# Nanobody substitutions against the RelE toxin

The target is the addiction module toxin RelE from unclassified Candidatus Dependentiae.

Target sequence: MSERNSFQNYVITFKASARKELDNLEKFIAFKIDKKLQDLVAGLANVDLKKMQGYVSTYRMRCGDYRIIFEDHRTTITILVIKVGHRKDVYE

Starting nanobody binder, numbered sequentially rather than by an antibody scheme: QVQLQESGGGLVQAGGSLRLSCAASGNIFRIQGYGWYRQAPGKEREFVAAIGFLGITLYADSVKGRFTISRDNAKNTVYLQMNSLKPEDTAVYYCASVNPQYWGQGTQVTVSS

Computed backbone of the complex, before any changes:
Amino acid sequence: MSERNSFQNYVITFKASARKELDNLEKFIAFKIDKKLQDLVAGLANVDLKKMQGYVSTYRMRCGDYRIIFEDHRTTITILVIKVGHRKDVYE
Amino acid sequence: QVQLQESGGGLVQAGGSLRLSCAASGNIFRIQGYGWYRQAPGKEREFVAAIGFLGITLYADSVKGRFTISRDNAKNTVYLQMNSLKPEDTAVYYCASVNPQYWGQGTQVTVSS
């Protein structure tokens, strides 16, 4: 089920492995994901979010065939991106 | 609702360098990214470089290794550092926002041989 975007004004951070995954993508695709993450922290409704079962405060965002997995660190108003990959390579 | 103002254009000898600036003002909180485009007389406007919210950059093949796009979010300003300039880089350079798209007025860059 899609979640309402409640991430306005969050700071985006990356686990080192997730940043490497983003940097290794084709540059145009990485640029689209960059834009979608900006939409997320702008509080826009045009993001496709799901809360991940079995995890506390972990979400999946869709960008075309790609998936971005992140944690909500509410006490610091911070998103930690933990995984970026093609849907075939991201288990959910 | 967004104003983009380019500066830093001018006349330079081949092999020289220029740094263009683009100051953004107005309702900019929804701007996804910024880019530079250029148009030489009698030619179509062409993509030069773009930079995203998280710093992901794109470059046209013709400028890779010579031009560098950067941004300073505290100043709401985007830069294009142009090195090893060639006469074929002569054009009006336009700053544009990405999604939504707004355009600056352009700044002339002229590279003499």
């Amino acid at each position: 089920m899609s979640e309402r975007n409640s991430f306005q004004n969050y700071v985006i951070t990356f686990k080192a492995s997730a940043r490497k995954e983003l940097d290794n993508l084709e540059k145009f695709i990485a640029f689209k994901i960059d834009k979608k993450l900006q939409d997320l922290v702008a509080g826009l409704a045009n993001v496709d979010l799901k809360k991940m079962q079995g995890y506390v405060s972990t979400y999946r965002m869709r960008c075309g065939d790609y998936r971005i997995i992140f944690e909500d660190h509410r006490t610091t108003i911070t998103i930690l991106v933990i995984k970026v990959g093609h849907r075939k390579d991201v288990y959910e | 609702q967004v104003q983009l103002q380019e500066s830093g254009g001018g006349l330079v000898q081949a092999g020289g360098s220029l740094r263009l600036s683009c100051a953004a003002s107005g309702n900019i909180f929804r701007i996804q990214g910024y880019g530079w485009y250029r148009q030489a007389p009698g030619k179509e406007r062409e993509f030069v470089a773009a930079i995203g919210f998280l710093g992901i950059t794109l470059y046209a093949d013709s400028v890779k290794g010579r031009f560098t796009i950067s941004r300073d979010n505290a100043k709401n300003t985007v830069y294009l550092q142009m090195n090893s300039l060639k006469p074929e880089d002569t054009a009006v350079y336009y700053c544009a926002s990405v999604n939504p798209q707004y355009w600056g007025q352009g700044t002339q860059v002229t590279v003499s041989s």

All structures and effects described here are computational predictions, and none has been confirmed by experiment.

## The CDR2 loop

What happens when the binder's CDR2 receives L58→R? The mutant ranks far lower than the starting design. L58 rests against the target's K27 and F31, whereas with arginine the binder cannot be placed reliably. A positive charge probably sits badly between a lysine and an aromatic ring.

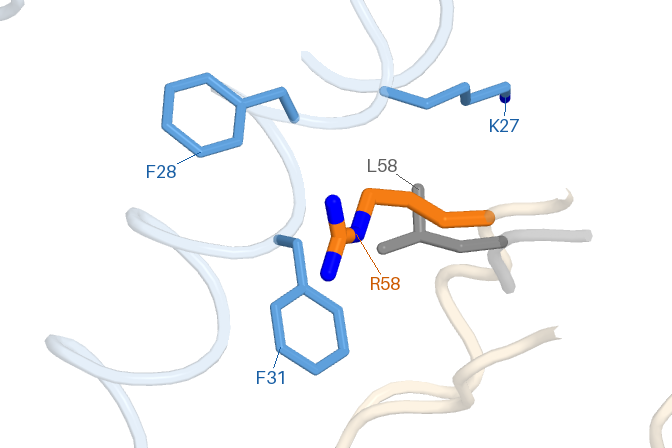
L58→R beside target K27, F28 and F31, with the old side chain gray, the new one orange and target residues blue. In every panel, a dashed line is a polar contact in that particular model; the description keeps to bonds found in a majority of the models.

How does F53→S, in the same loop, compare? The ranking is essentially unchanged, and the starting design stays. Serine gives up the ring's contact with target V41 but still touches target Q38 and keeps the backbone hydrogen bond to target D34. In this setting the ring appears dispensable.

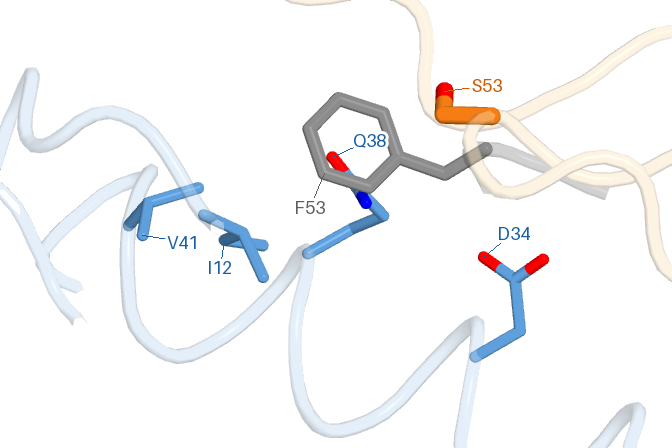
F53→S with target I12, D34, Q38 and V41.

And L54→D, one position along? Predicted affinity decreases sharply. L54 nestles among the target's I12, F14, L37 and D34, and its backbone hydrogen-bonds to D34. The mutant has no dependable docking arrangement, plausibly because aspartate brings a negative charge into a largely hydrophobic pocket beside another aspartate.

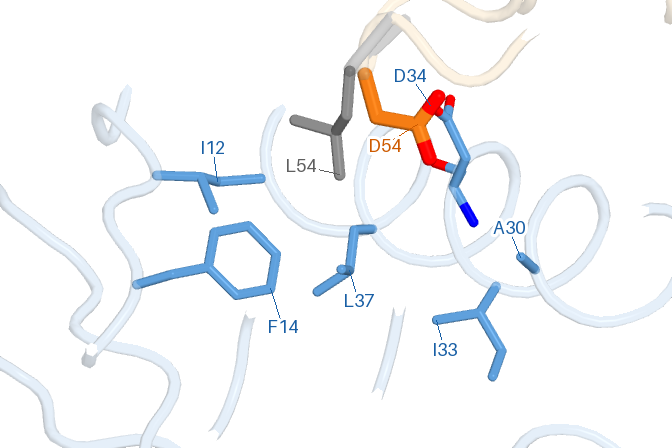
L54→D laid onto the earlier pose, near target I12, F14, D34 and L37.

What does I31→L + I56→R do? The calculation strongly disfavors it, and the binder's position becomes uncertain. In CDR1, I31 offers a backbone hydrogen bond to target Q38, while I56 in CDR2 lies against target L22, A30, F31 and D34. Arginine on that mostly nonpolar surface is the likelier problem, but the pair does not separate the effects.

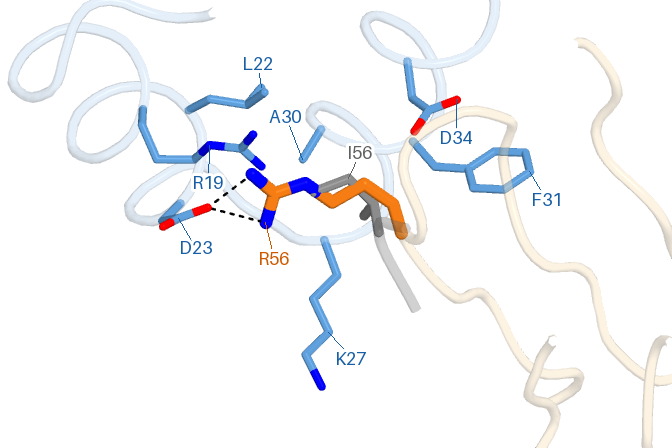
I56→R with target L22, A30, F31 and D34.

Where does L54→V + I56→A rank? It comes out about level with the starting design and is not kept. V54 retains leucine's contacts and adds a backbone hydrogen bond to target R19. A56 no longer reaches target L22 but gains a backbone bond to target D34, while the binder's L58 loses target F31. Gains and losses may cancel, and smaller nonpolar residues are tolerated here, at least together.

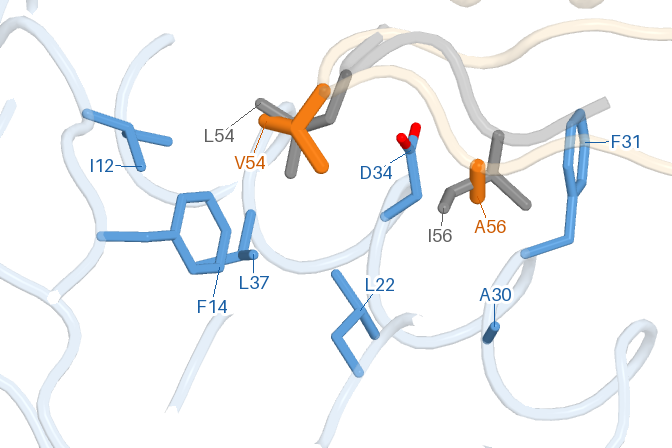
L54→V + I56→A among target I12, F14, L22, F31, D34 and L37.

What follows from L54→P + T57→G? The predicted effect is strongly negative, with no trustworthy pose. Proline lacks the amide hydrogen that L54 could donate to target D34. Glycine replaces a threonine that only grazes target K27, but it may loosen the loop. Either substitution could disturb the shape of CDR2.

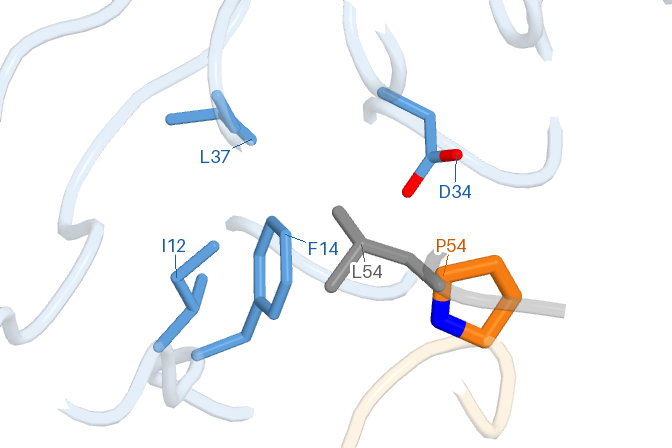
L54→P with target I12, F14, D34 and L37.

How is I56→S + L58→F received? This mutant ranks much lower and yields no reliable complex. Both original binder residues lean on target F31. Serine removes nonpolar surface on one side of that ring and phenylalanine adds rigid bulk on the other, so either could spoil the fit.

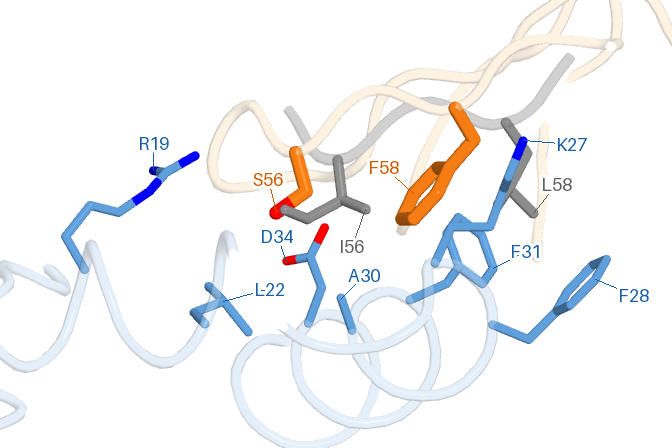
I56→S + L58→F near target L22, K27, A30 and F31.

What about L58→M? Predicted affinity decreases. Methionine keeps leucine's contacts with target K27 and F31 and also reaches target F28, so the contacts do not explain the drop. The longer, more flexible chain may fit less snugly: touching more of the target need not improve a design.

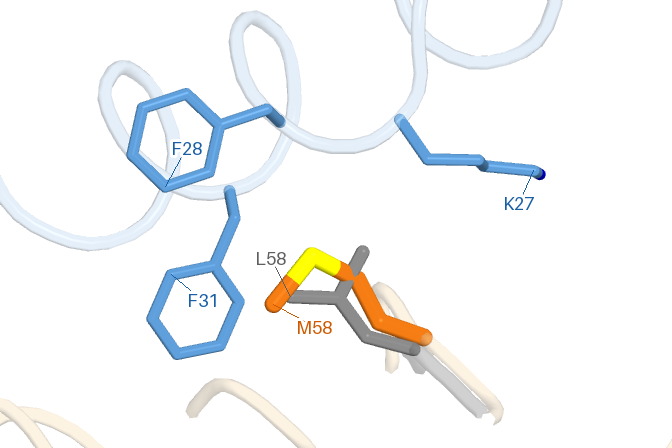
L58→M with target K27, F28 and F31.

What is the effect of G33→W + I56→L? It is heavily disfavored by the calculation, which cannot settle on a placement. G33 in CDR1 just brushes target Q38, and tryptophan may find too little room there. Leucine is as nonpolar as I56 but branches differently, which could alter its fit against target L22 and F31. Neither can be blamed alone.

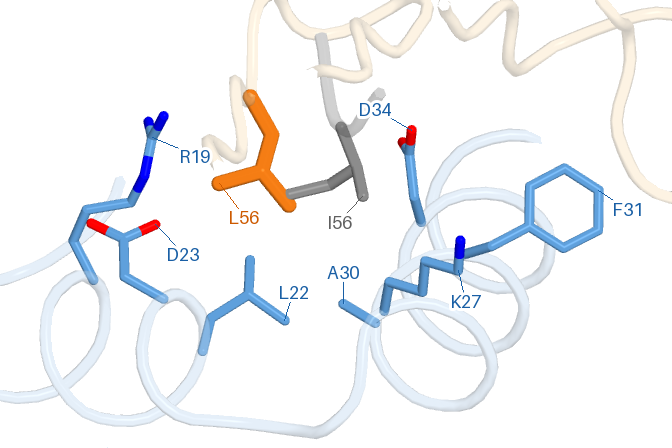
I56→L with target L22, A30, F31 and D34.

How does L58→T fare? It ranks far below the starting design, again without a credible pose. Threonine is shorter and more polar than leucine and probably covers target K27 and F31 poorly. Together with arginine and methionine, it suggests that this site is sensitive to both shape and polarity.

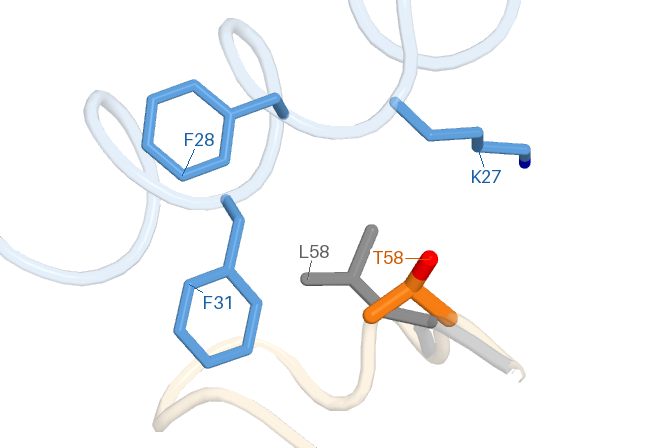
L58→T laid onto the earlier pose, beside target K27, F28 and F31.

## Where CDR2 and CDR1 meet the target's helix

What comes of G52→E + F53→Y? The predicted effect is large and negative, and the docking is uncertain. The binder's G52 skims target F31 and D34, so glutamate would add bulk and like charge near that aspartate. Tyrosine adds a hydroxyl to the ring that meets target Q38 and V41. This mutant cannot tell the two effects apart.

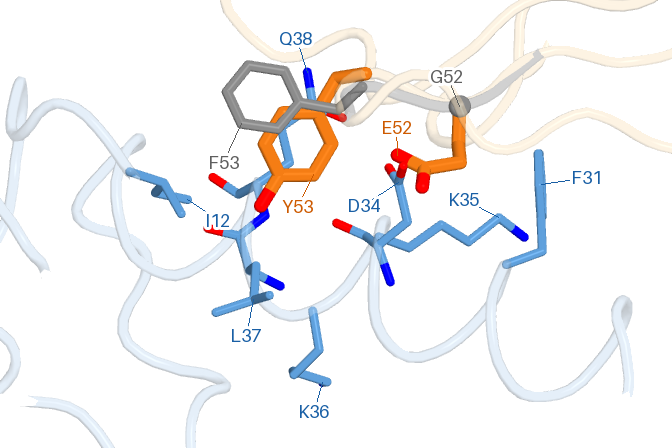
G52→E + F53→Y laid onto the earlier pose, near target F31, D34, L37 and Q38.

Where does G33→Q + L54→V land? It ranks far higher and becomes the best design so far, with both substitutions carried forward. Where glycine scarcely met the target, Q33 hydrogen-bonds to target D34 and the backbone of target F31. V54 stays against target I12, F14 and L37. Its side chain leaves target D34, but its backbone now bonds to target R19 as well as D34.

Elsewhere, the binder's R30 gains a backbone bond to target Q38 and a contact with target L44, and its F53 reaches target L37. Glutamine's amide, able to donate and accept hydrogen bonds, plausibly anchors CDR1 while valine reseats CDR2, although neither is tested alone.

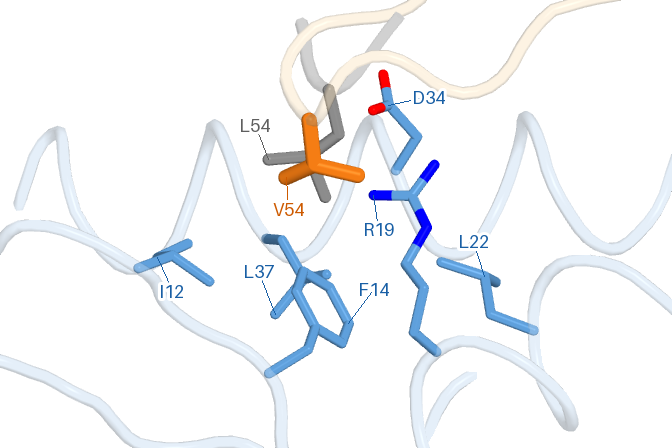
L54→V with target I12, F14, R19, D34 and L37.

What does V54→A do to this design? Predicted affinity decreases steeply, and no pose can be trusted. Alanine's lone methyl group probably leaves the pocket formed by target I12, F14 and L37 underfilled. Being nonpolar is apparently not enough without sufficient volume.

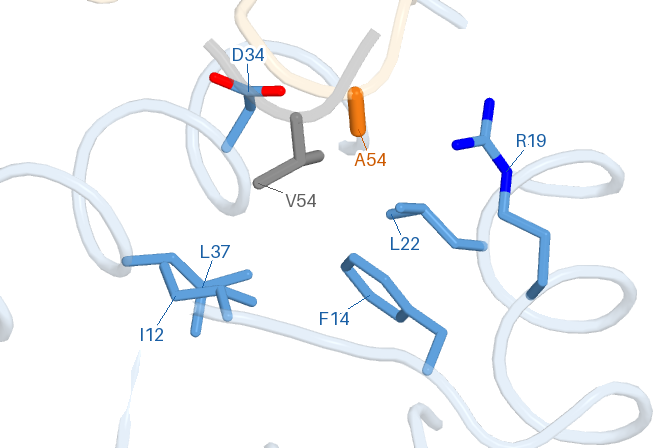
V54→A with target I12, F14 and L37.

How does F53→Q compare? It ranks much lower than the best design so far. Glutamine keeps the backbone bond to target D34 and the contact with target Q38 but loses target L37 and V41. The binder's V54 also slips off L37, and new contacts, including target K35 and F28, do not compensate. Since serine was tolerated earlier, the ring may matter more now that it reaches L37, or glutamine may be a particularly poor fit.

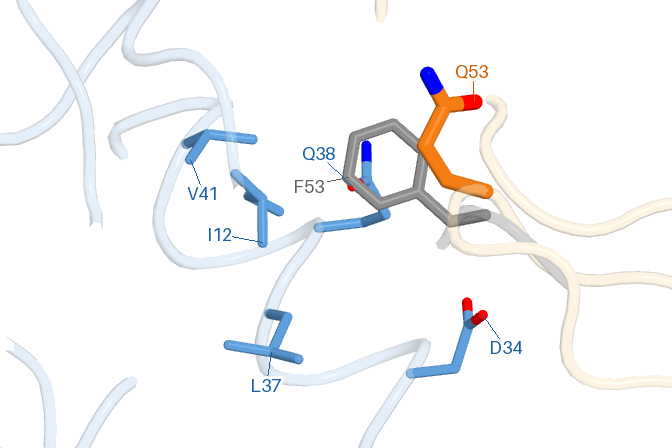
F53→Q with target D34, L37, Q38 and V41.

What happens with I31→S + Q33→W? The calculation strongly disfavors the pair. S31 makes a backbone bond to target Q38, which I31 by now only grazes. W33 rests on target F31 but forfeits glutamine's hydrogen bonds. The binder also loses R30's bond and Q32's contact to target Q38, and A50's contact with target F31. The bulky ring may displace its neighbors, though serine could contribute.

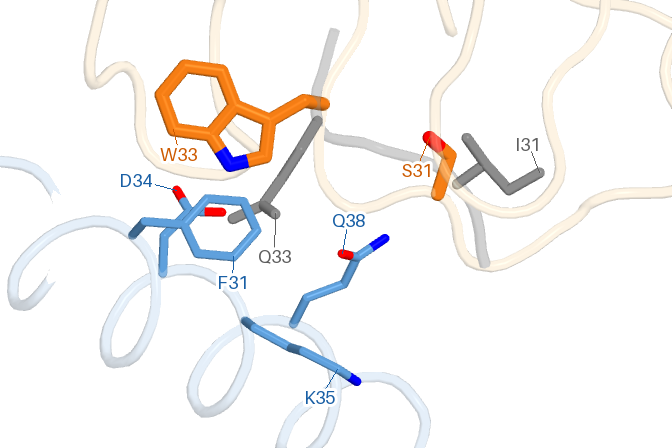
I31→S + Q33→W with target F31, D34, K35 and Q38.

And G52→E on its own? The predicted effect is strongly negative, leaving the binder without a dependable placement. In this design, then, glutamate is damaging without any change at binder position 53. Glycine's faint contact with target F31 and D34 probably marks a tight spot with no room for a large acidic side chain.

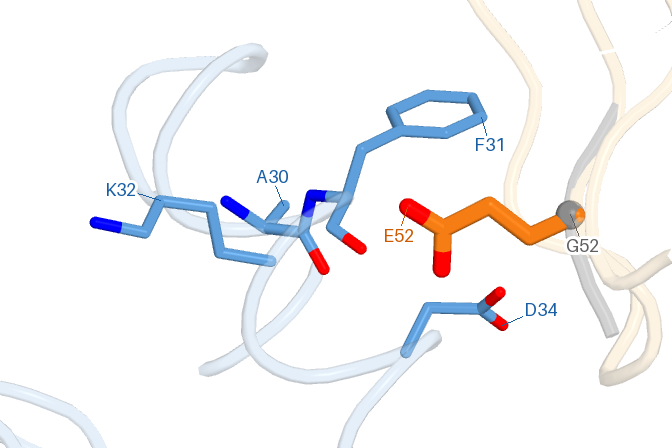
G52→E laid onto the earlier pose, near target A30, F31 and D34.

## CDR1, CDR3 and the hydrophobic pocket

What does R30→L change in CDR1? Predicted affinity increases, and this mutant becomes the best design so far. Leucine keeps arginine's backbone bond to target Q38 and its contact with target L44. With the same partners involved, the likely explanation is chemical: a nonpolar side chain suits a neighboring leucine better than a charged one does.

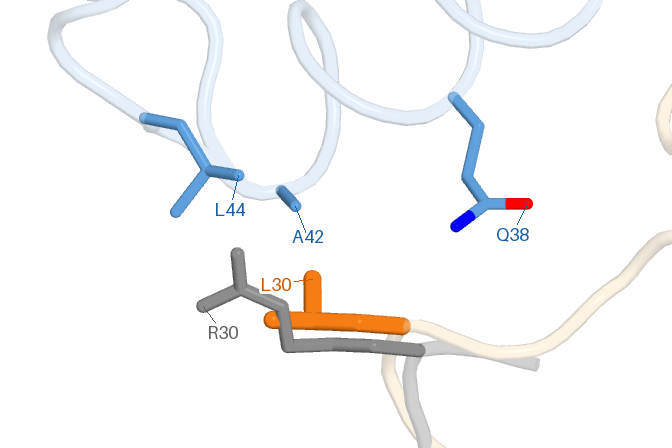
R30→L with target Q38, A42 and L44.

How does P100→A in CDR3 rank? It ranks higher and is carried forward. Neither proline nor alanine makes a consistent contact with the target, so contacts do not account for the gain. Releasing proline's backbone constraint might help the binder's loops settle, but that is conjecture.

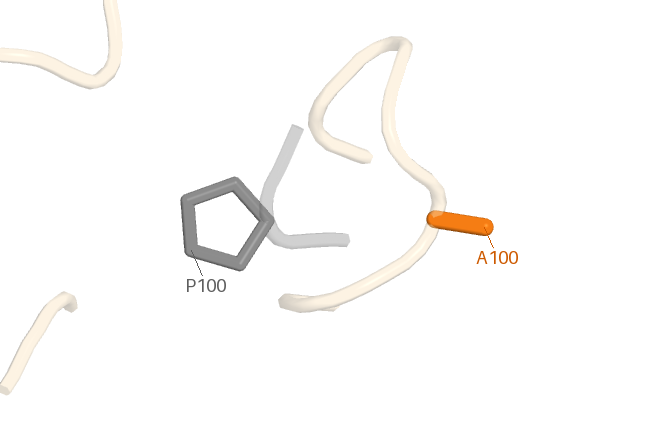
P100→A, with the old binder laid onto the new pose and no target residue close enough to draw.

What results from I31→G + V54→L? The mutant ranks far lower and is not kept. G31 gains a backbone bond to target Q38, and the binder's Q33 and V98 pick up contacts with target F31. L54 keeps valine's backbone bonds but trades target I12 for D34. Meanwhile, binder F29 loses target A42, L30 loses its bond to target Q38, and F53 loses target L37. A looser CDR1 or a larger residue in the pocket could each shift the interface.

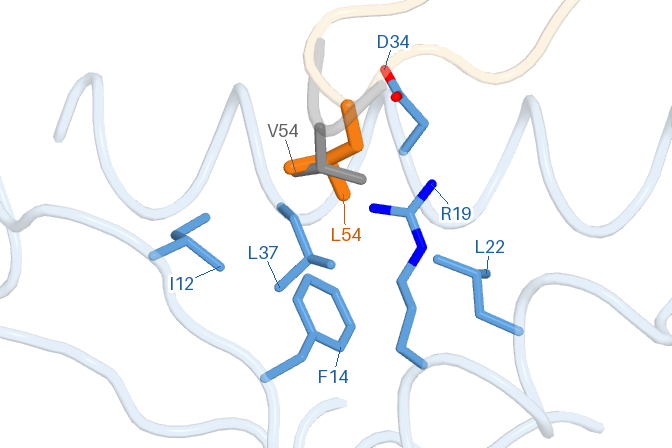
V54→L with target I12, F14, R19, D34 and L37.

## What this target wants from a binder

The best design overall carries R30→L + G33→Q + L54→V + P100→A. It ranks far higher than the start, and its interface is predicted with confidence.

Final sequence: QVQLQESGGGLVQAGGSLRLSCAASGNIFLIQQYGWYRQAPGKEREFVAAIGFVGITLYADSVKGRFTISRDNAKNTVYLQMNSLKPEDTAVYYCASVNAQYWGQGTQVTVSS

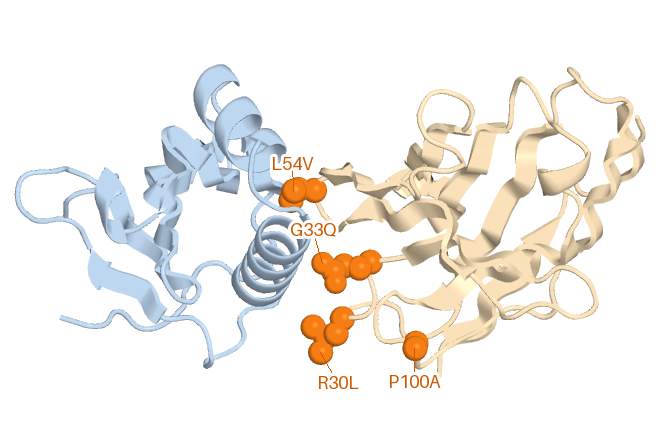
The final complex, with the target pale blue, the binder pale orange and side chains that differ from the start as orange spheres.

The predictions favor a nonpolar CDR2 held against the target by backbone hydrogen bonds to its R19, K27 and D34. Binder position 54 needs a medium-sized hydrophobic side chain for target I12, F14 and L37, with valine in the best design. Leucine is preferred at 58, against target K27 and F31. Isoleucine at 56 covers target L22, A30 and F31, although alanine is tolerated alongside V54. Glycine is worth keeping at 52, as is phenylalanine at 53 once it reaches target L37.

In CDR1, the predictions favor leucine at 30 beside target L44 and, in combination with V54, glutamine at 33 to bond with target D34 and the F31 backbone. Binder F29 and Q32 extend the interface to target A42 and Q38. In CDR3, alanine is favored over proline at 100 despite having no lasting contact.

The calculations argue against glutamate at binder position 52, glutamine at 53, aspartate or alanine at 54, and arginine, threonine or methionine at 58. Tryptophan at 33, proline at 54, and arginine, serine or leucine at 56 are also suspect, though they appear only in disfavored pairs.